Researcher: How does a binder cover exposed aromatic rings while also satisfying the charged side chains and loop backbone around them? That is the problem at this site on the chi subunit of bacterial DNA polymerase III.

The target sequence is MSQVTFYLMNEQDDAQASAVEWLACQLAAESWGAGHLYLFCDDEAQALRLDELLWQLPPERFVPHQLQGESGQAPVEIGHQPPKRRYARLINLARETPLFAGHFAQVVDFVPTDETQKQQARERYKHYRQAGHALEMRDQPVLAAPDPAQP

The starting minibinder, 92 residues long, is MSEEERELRDFLVRARLVRKFLKKKLGDEERIREVDEIEAGEDEEAIIKFVVKISDDYRGDPIKHEDLKHVLRLIKPDAHEEYVKRLKREGR

Modelled complex:
Amino acid sequence: MSQVTFYLMNEQDDAQASAVEWLACQLAAESWGAGHLYLFCDDEAQALRLDELLWQLPPERFVPHQLQGESGQAPVEIGHQPPKRRYARLINLARETPLFAGHFAQVVDFVPTDETQKQQARERYKHYRQAGHALEMRDQPVLAAPDPAQP
Amino acid sequence: MSEEERELRDFLVRARLVRKFLKKKLGDEERIREVDEIEAGEDEEAIIKFVVKISDDYRGDPIKHEDLKHVLRLIKPDAHEEYVKRLKREGR
Repeated sequence: MSQVTFYLMNEQDDAQASAVEWLACQLAAESWGAGHLYLFCDDEAQALRLDELLWQLPPERFVPHQLQGESGQAPVEIGHQPPKRRYARLINLARETPLFAGHFAQVVDFVPTDETQKQQARERYKHYRQAGHALEMRDQPVLAAPDPAQP
Repeated sequence: MSEEERELRDFLVRARLVRKFLKKKLGDEERIREVDEIEAGEDEEAIIKFVVKISDDYRGDPIKHEDLKHVLRLIKPDAHEEYVKRLKREGR
């Protein structure tokens, strides 16, 4: 049984990145010191976007990270295949419910603003509940929100 | 894939990590050019020594120094251990 937290998004995607991908990277940047994280993606293209985003976020700090399959033991691993290592937290960016969610103590998921993606998130919520996971809903946090006077 | 091919791929991944860090976190274009030369020479020991040298240059910046110790740990864990032991002997 896992603790699954869904974040309700209130920001739409911009031209450079999805709001979900930005928030996932911010959450990873804030929590990698507390345990190893796995960012689970739909495909390789998404994994590569997250890899690049973690170089940008947070702009003043380094988040040690690697793609799945690379040598090393980075505290943040990004992939689109089931994880092969034990991690403290799963951050799910995939459309379908990760069947391995129960192997993590903490699972993060998202409810995007797009209506098709919202319906996919409702299906994932239902699957987590039917699998017996503990579920929590939270509003999108204000993480490292830009202050016009201070970046 | 042969062992030599895997070792080269691992080296190139590590050199790319170092280049990315220099660009994104330090903004150090001169050192980026040095990494390009090390990558072309395929010299794993040179990339490790290079990161150690940069780490020493940033000992006066605790945040960047800590970040560079993480970079060293990612590219070569036993070099990171040796570096940390050296810092302790020097009272750092």

Modeller: The binder sets its first and fourth helices against a target helix bearing Glu52 and Trp55 and a loop bearing Arg61 and Phe62. Every structure here is computed, and every effect on binding comes from a calculated interface score rather than a measurement.

Researcher: What does V13L do in the binder's first helix?

Modeller: The mutant is about level with the start by the score, so valine stays. Either side chain rests against the target's Glu70, and the extra carbon finds no new partner.

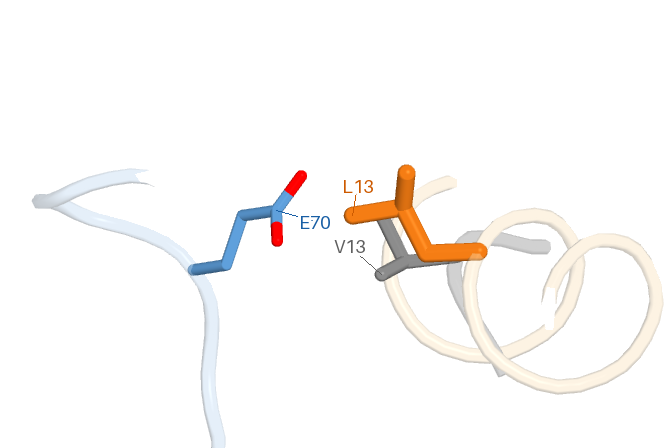
V13L beside target Glu70, with the old side chain gray, the new one orange and target residues blue. Each close-up shows one of several predicted models, with close polar atoms joined by dashes; the text goes by what most predictions agree on, which may be fewer bonds.

Researcher: And V71M, in the fourth helix?

Modeller: By the score it is inferior. The binder's Val71 touches target Phe62, whereas the methionine mutant cannot be placed reliably. A long, flexible chain may suit that spot poorly.

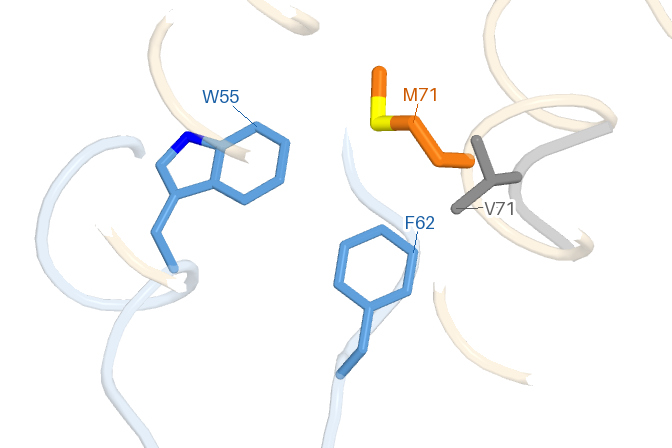
V71M with target Trp55 and Phe62.

Researcher: What about D67I, a turn earlier?

Modeller: That swap is far inferior by the score. The binder's Asp67 forms a salt bridge with target Arg61 and lies against Phe62. The mutant has no dependable pose, but isoleucine cannot pair with a charge, which is a likely cause.

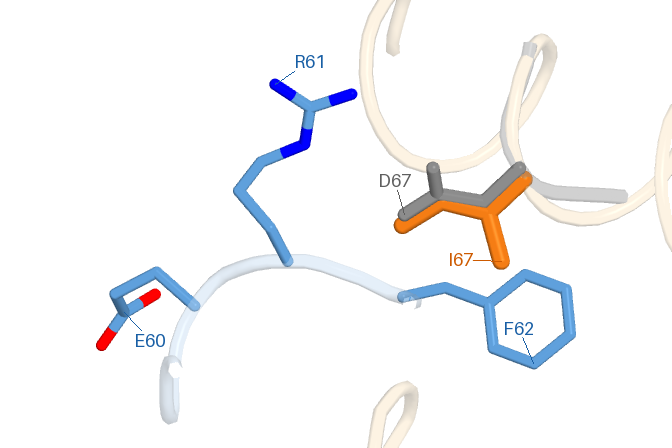
D67I overlaid on the earlier pose, with target Glu60, Arg61 and Phe62.

Researcher: How does K25L fare in the first helix?

Modeller: It is far inferior by the score. The binder's Lys25 hydrogen-bonds to the target backbone at Trp55, Pro58 and Arg61, while leaning on Trp55 and Arg61. Leucine's placement is uncertain, and its side chain has nothing to donate to backbone carbonyls.

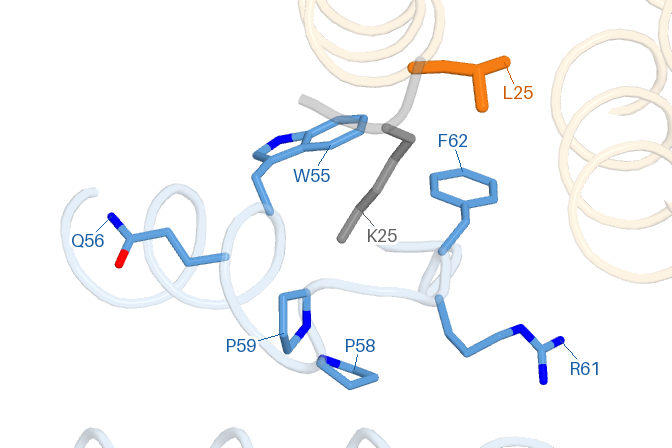
K25L overlaid on the earlier pose, near target Trp55, Pro58 and Arg61.

Researcher: What happens with an aromatic ring, in D67F?

Modeller: The score rates it far inferior. Although target Phe62 is close by, no trustworthy arrangement emerges. A ring apparently cannot make up for the salt bridge to target Arg61.

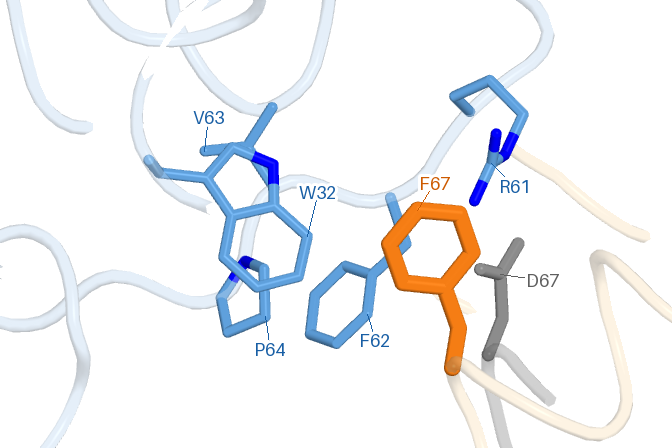
D67F superimposed on the earlier pose, with target Trp32, Arg61 and Phe62.

Researcher: And D67P?

Modeller: This mutant is inferior by the score, and its docking is uncertain. Proline removes the charge facing target Arg61 and may disturb the binder's helix. The contacts do not explain why it costs less than isoleucine or phenylalanine.

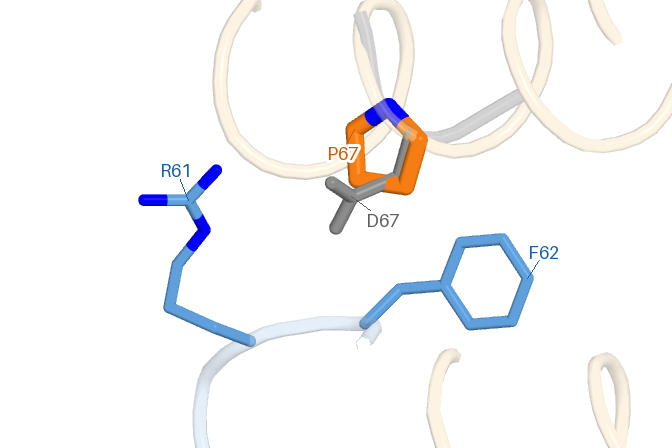
D67P overlaid on the earlier pose, beside target Arg61 and Phe62.

Researcher: What does K20S do in the first helix?

Modeller: It is inferior by the score. The binder's Lys20 pairs its charge with target Glu52 and lays its chain against Trp55. No reliable pose is available for serine, which is neutral and probably too short for either job.

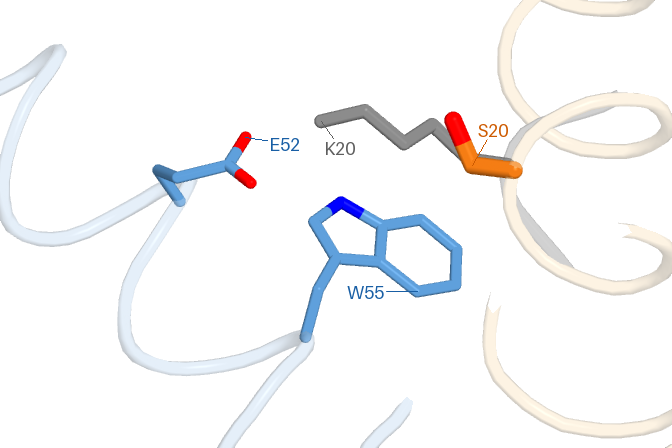
K20S superimposed on the earlier pose, with target Glu52 and Trp55.

Researcher: How about K25I?

Modeller: By the score, this mutant is far inferior, and it cannot be positioned with confidence. Isoleucine, like leucine, lacks the ammonium group, suggesting that hydrocarbon alone cannot replace the hydrogen bonds to the target backbone.

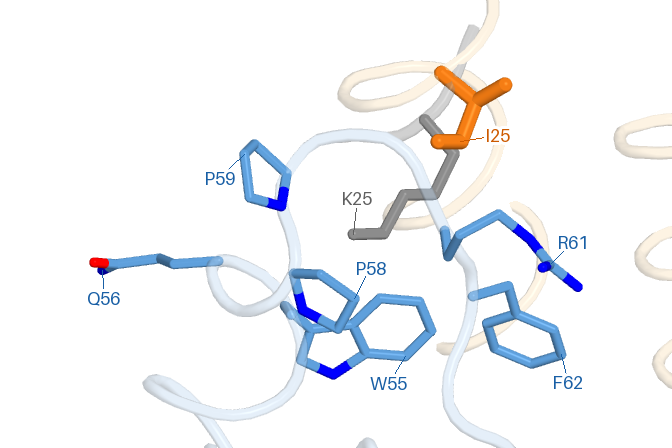
K25I overlaid on the earlier pose, near target Trp55, Pro58 and Arg61.

Researcher: And F21V, on the same helix?

Modeller: It is far inferior by the score. The binder's Phe21 touches both Trp55 and Phe62 of the target. The mutant's geometry is unresolved, but valine is presumably too small to span those rings.

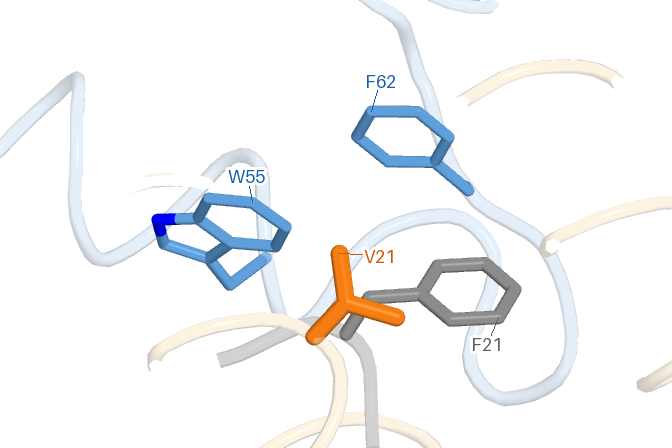
F21V with target Trp55 and Phe62.

Researcher: What about F21Y?

Modeller: Tyrosine is inferior by the score, though less severely than valine, and gives no dependable pose. It keeps the ring, but its hydroxyl may be costly to bury against the target's aromatics. The start remains the running best.

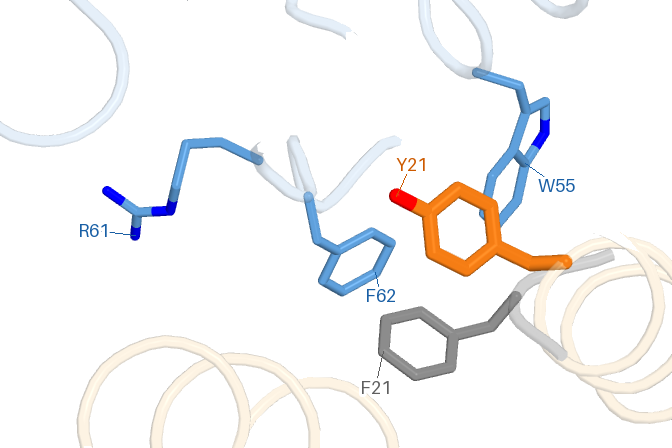
F21Y superimposed on the earlier pose, with target Trp55, Arg61 and Phe62.

Researcher: And K24Y, a turn further along?

Modeller: This mutant is far superior by the score and becomes the running best. The binder's Lys24 forms a salt bridge with target Glu52 and touches Trp55. Tyrosine instead hydrogen-bonds to Glu52 and lies against the target's Glu52, Trp55, Gln56 and Gln150. Binder Arg16 also gains a salt bridge to target Asp51. Covering more surface while keeping a polar link plausibly explains the gain.

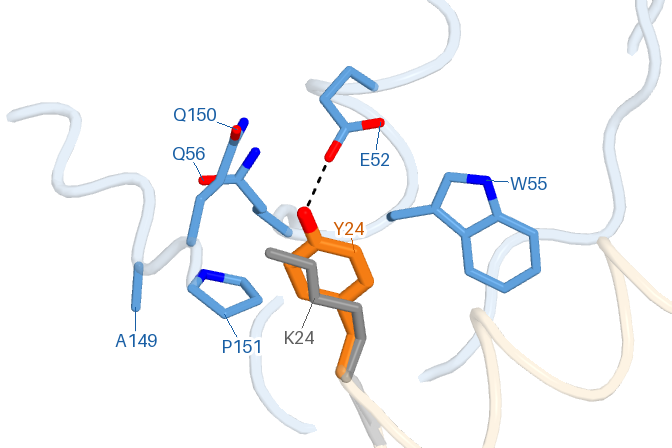
K24Y with target Glu52, Trp55, Gln56 and Gln150.

Researcher: With that tyrosine in place, what does L17N do?

Modeller: It is superior by the score and is carried forward. Both leucine and asparagine meet target Trp55 from the first helix. Meanwhile, binder Arg16 loses its bridge to target Asp51, and binder Leu74 loses touch with target Pro64 and Ala74. These contacts do not account for the improvement.

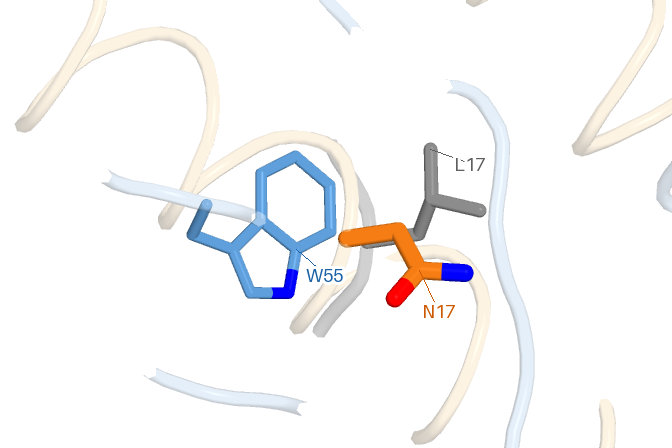
L17N beside target Trp55.

Researcher: How does K20H compare?

Modeller: By the score it is inferior to the running best. Histidine stays against target Trp55 and adds a hydrogen bond to it, but gives up the salt bridge to Glu52. Together with the serine mutant, this suggests that the position needs a positive charge with reach.

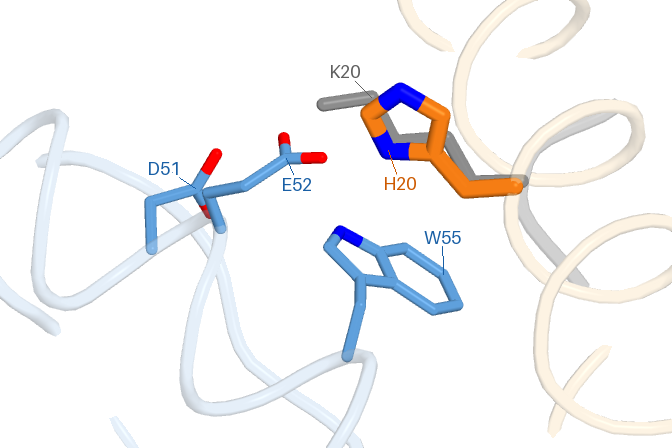
K20H with target Asp51, Glu52 and Trp55.

Researcher: What about D67R?

Modeller: The swap is far inferior by the score. In the running best, binder Asp67 both pairs with target Arg61 and hydrogen-bonds to the backbone of Phe62. Arginine still touches both residues but trades those links for a hydrogen bond to the target's Glu60 backbone, while binder Leu74 regains target Ala74. Like every other replacement here, it removes the negative charge, and it may also repel Arg61.

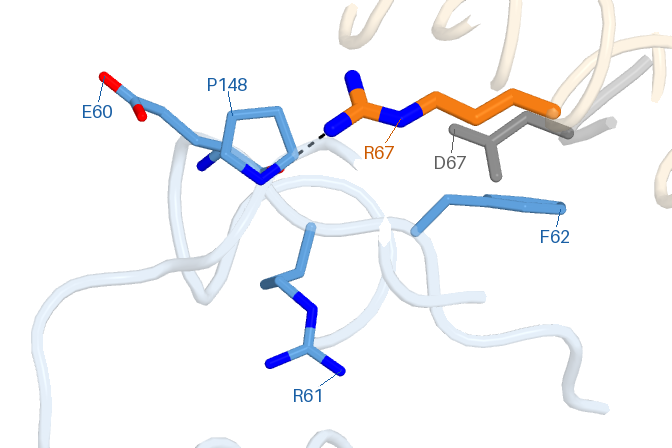
D67R with target Glu60, Arg61 and Phe62.

Researcher: And V71L?

Modeller: Superior by the score, this mutant becomes the running best. Leucine sits against target Phe62 as valine does, while binder Phe21 regains contact with target Trp55, and binder Leu74 with target Ala74. Since methionine is inferior, albeit in the starting background, the benefit may come from a branched shape as well as added size.

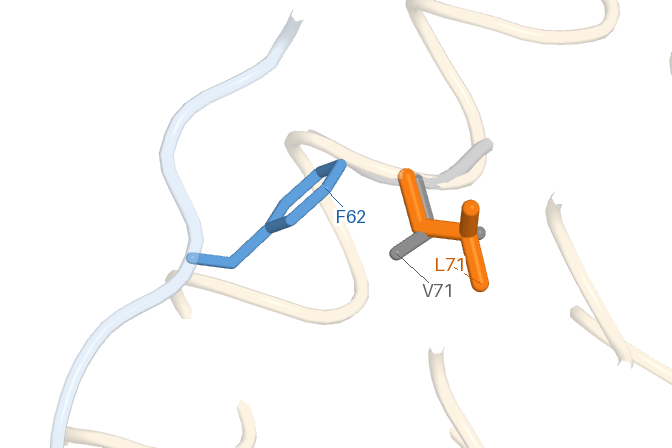
V71L beside target Phe62.

Researcher: What does R9K do, early in the first helix?

Modeller: The score is essentially unchanged, so arginine stays. Both side chains only graze target Gly69, at the rim of the site.

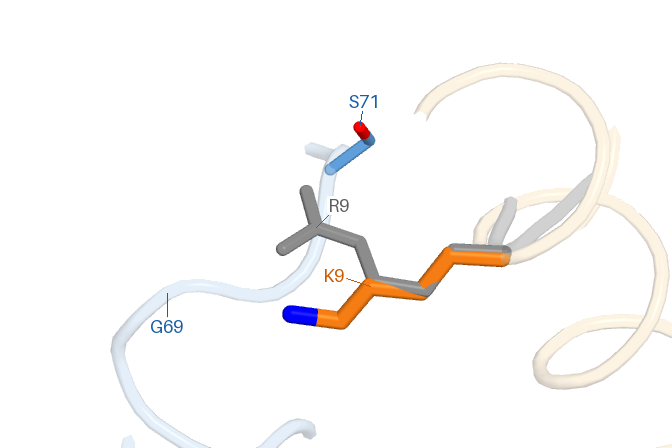
R9K with target Gly69 and Ser71.

Researcher: Which design is best overall?

Modeller: It is K24Y+L17N+V71L, which is far superior to the start by the score and has a confidently predicted interface.

Its sequence is MSEEERELRDFLVRARNVRKFLKYKLGDEERIREVDEIEAGEDEEAIIKFVVKISDDYRGDPIKHEDLKHLLRLIKPDAHEEYVKRLKREGR

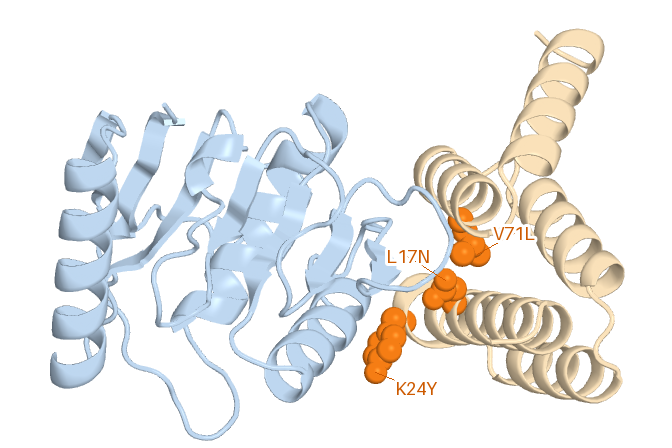
The whole final complex, with the target pale blue, the binder pale orange and side chains that differ from the start as orange spheres.

Researcher: So what does this target want from a binder?

Modeller: The predictions favor covering its aromatic rings and anchoring the edges with polar groups. In the middle, they prefer phenylalanine at binder position 21, spanning target Trp55 and Phe62, and leucine at 71, against Phe62. Beside these, tyrosine at 24 combines broad contact with a hydrogen bond to target Glu52. Asparagine is preferred to leucine at 17, for unclear reasons.

The favored anchors are binder Lys25 for the target's backbone, Asp67 for its Arg61, and Lys20 for its Glu52. The predictions argue against making position 25 hydrophobic, removing the charge at 20 or 67, shrinking or hydroxylating the side chain at 21, and placing methionine at 71. Conservative swaps at binder positions 9 and 13 make little difference to predicted binding.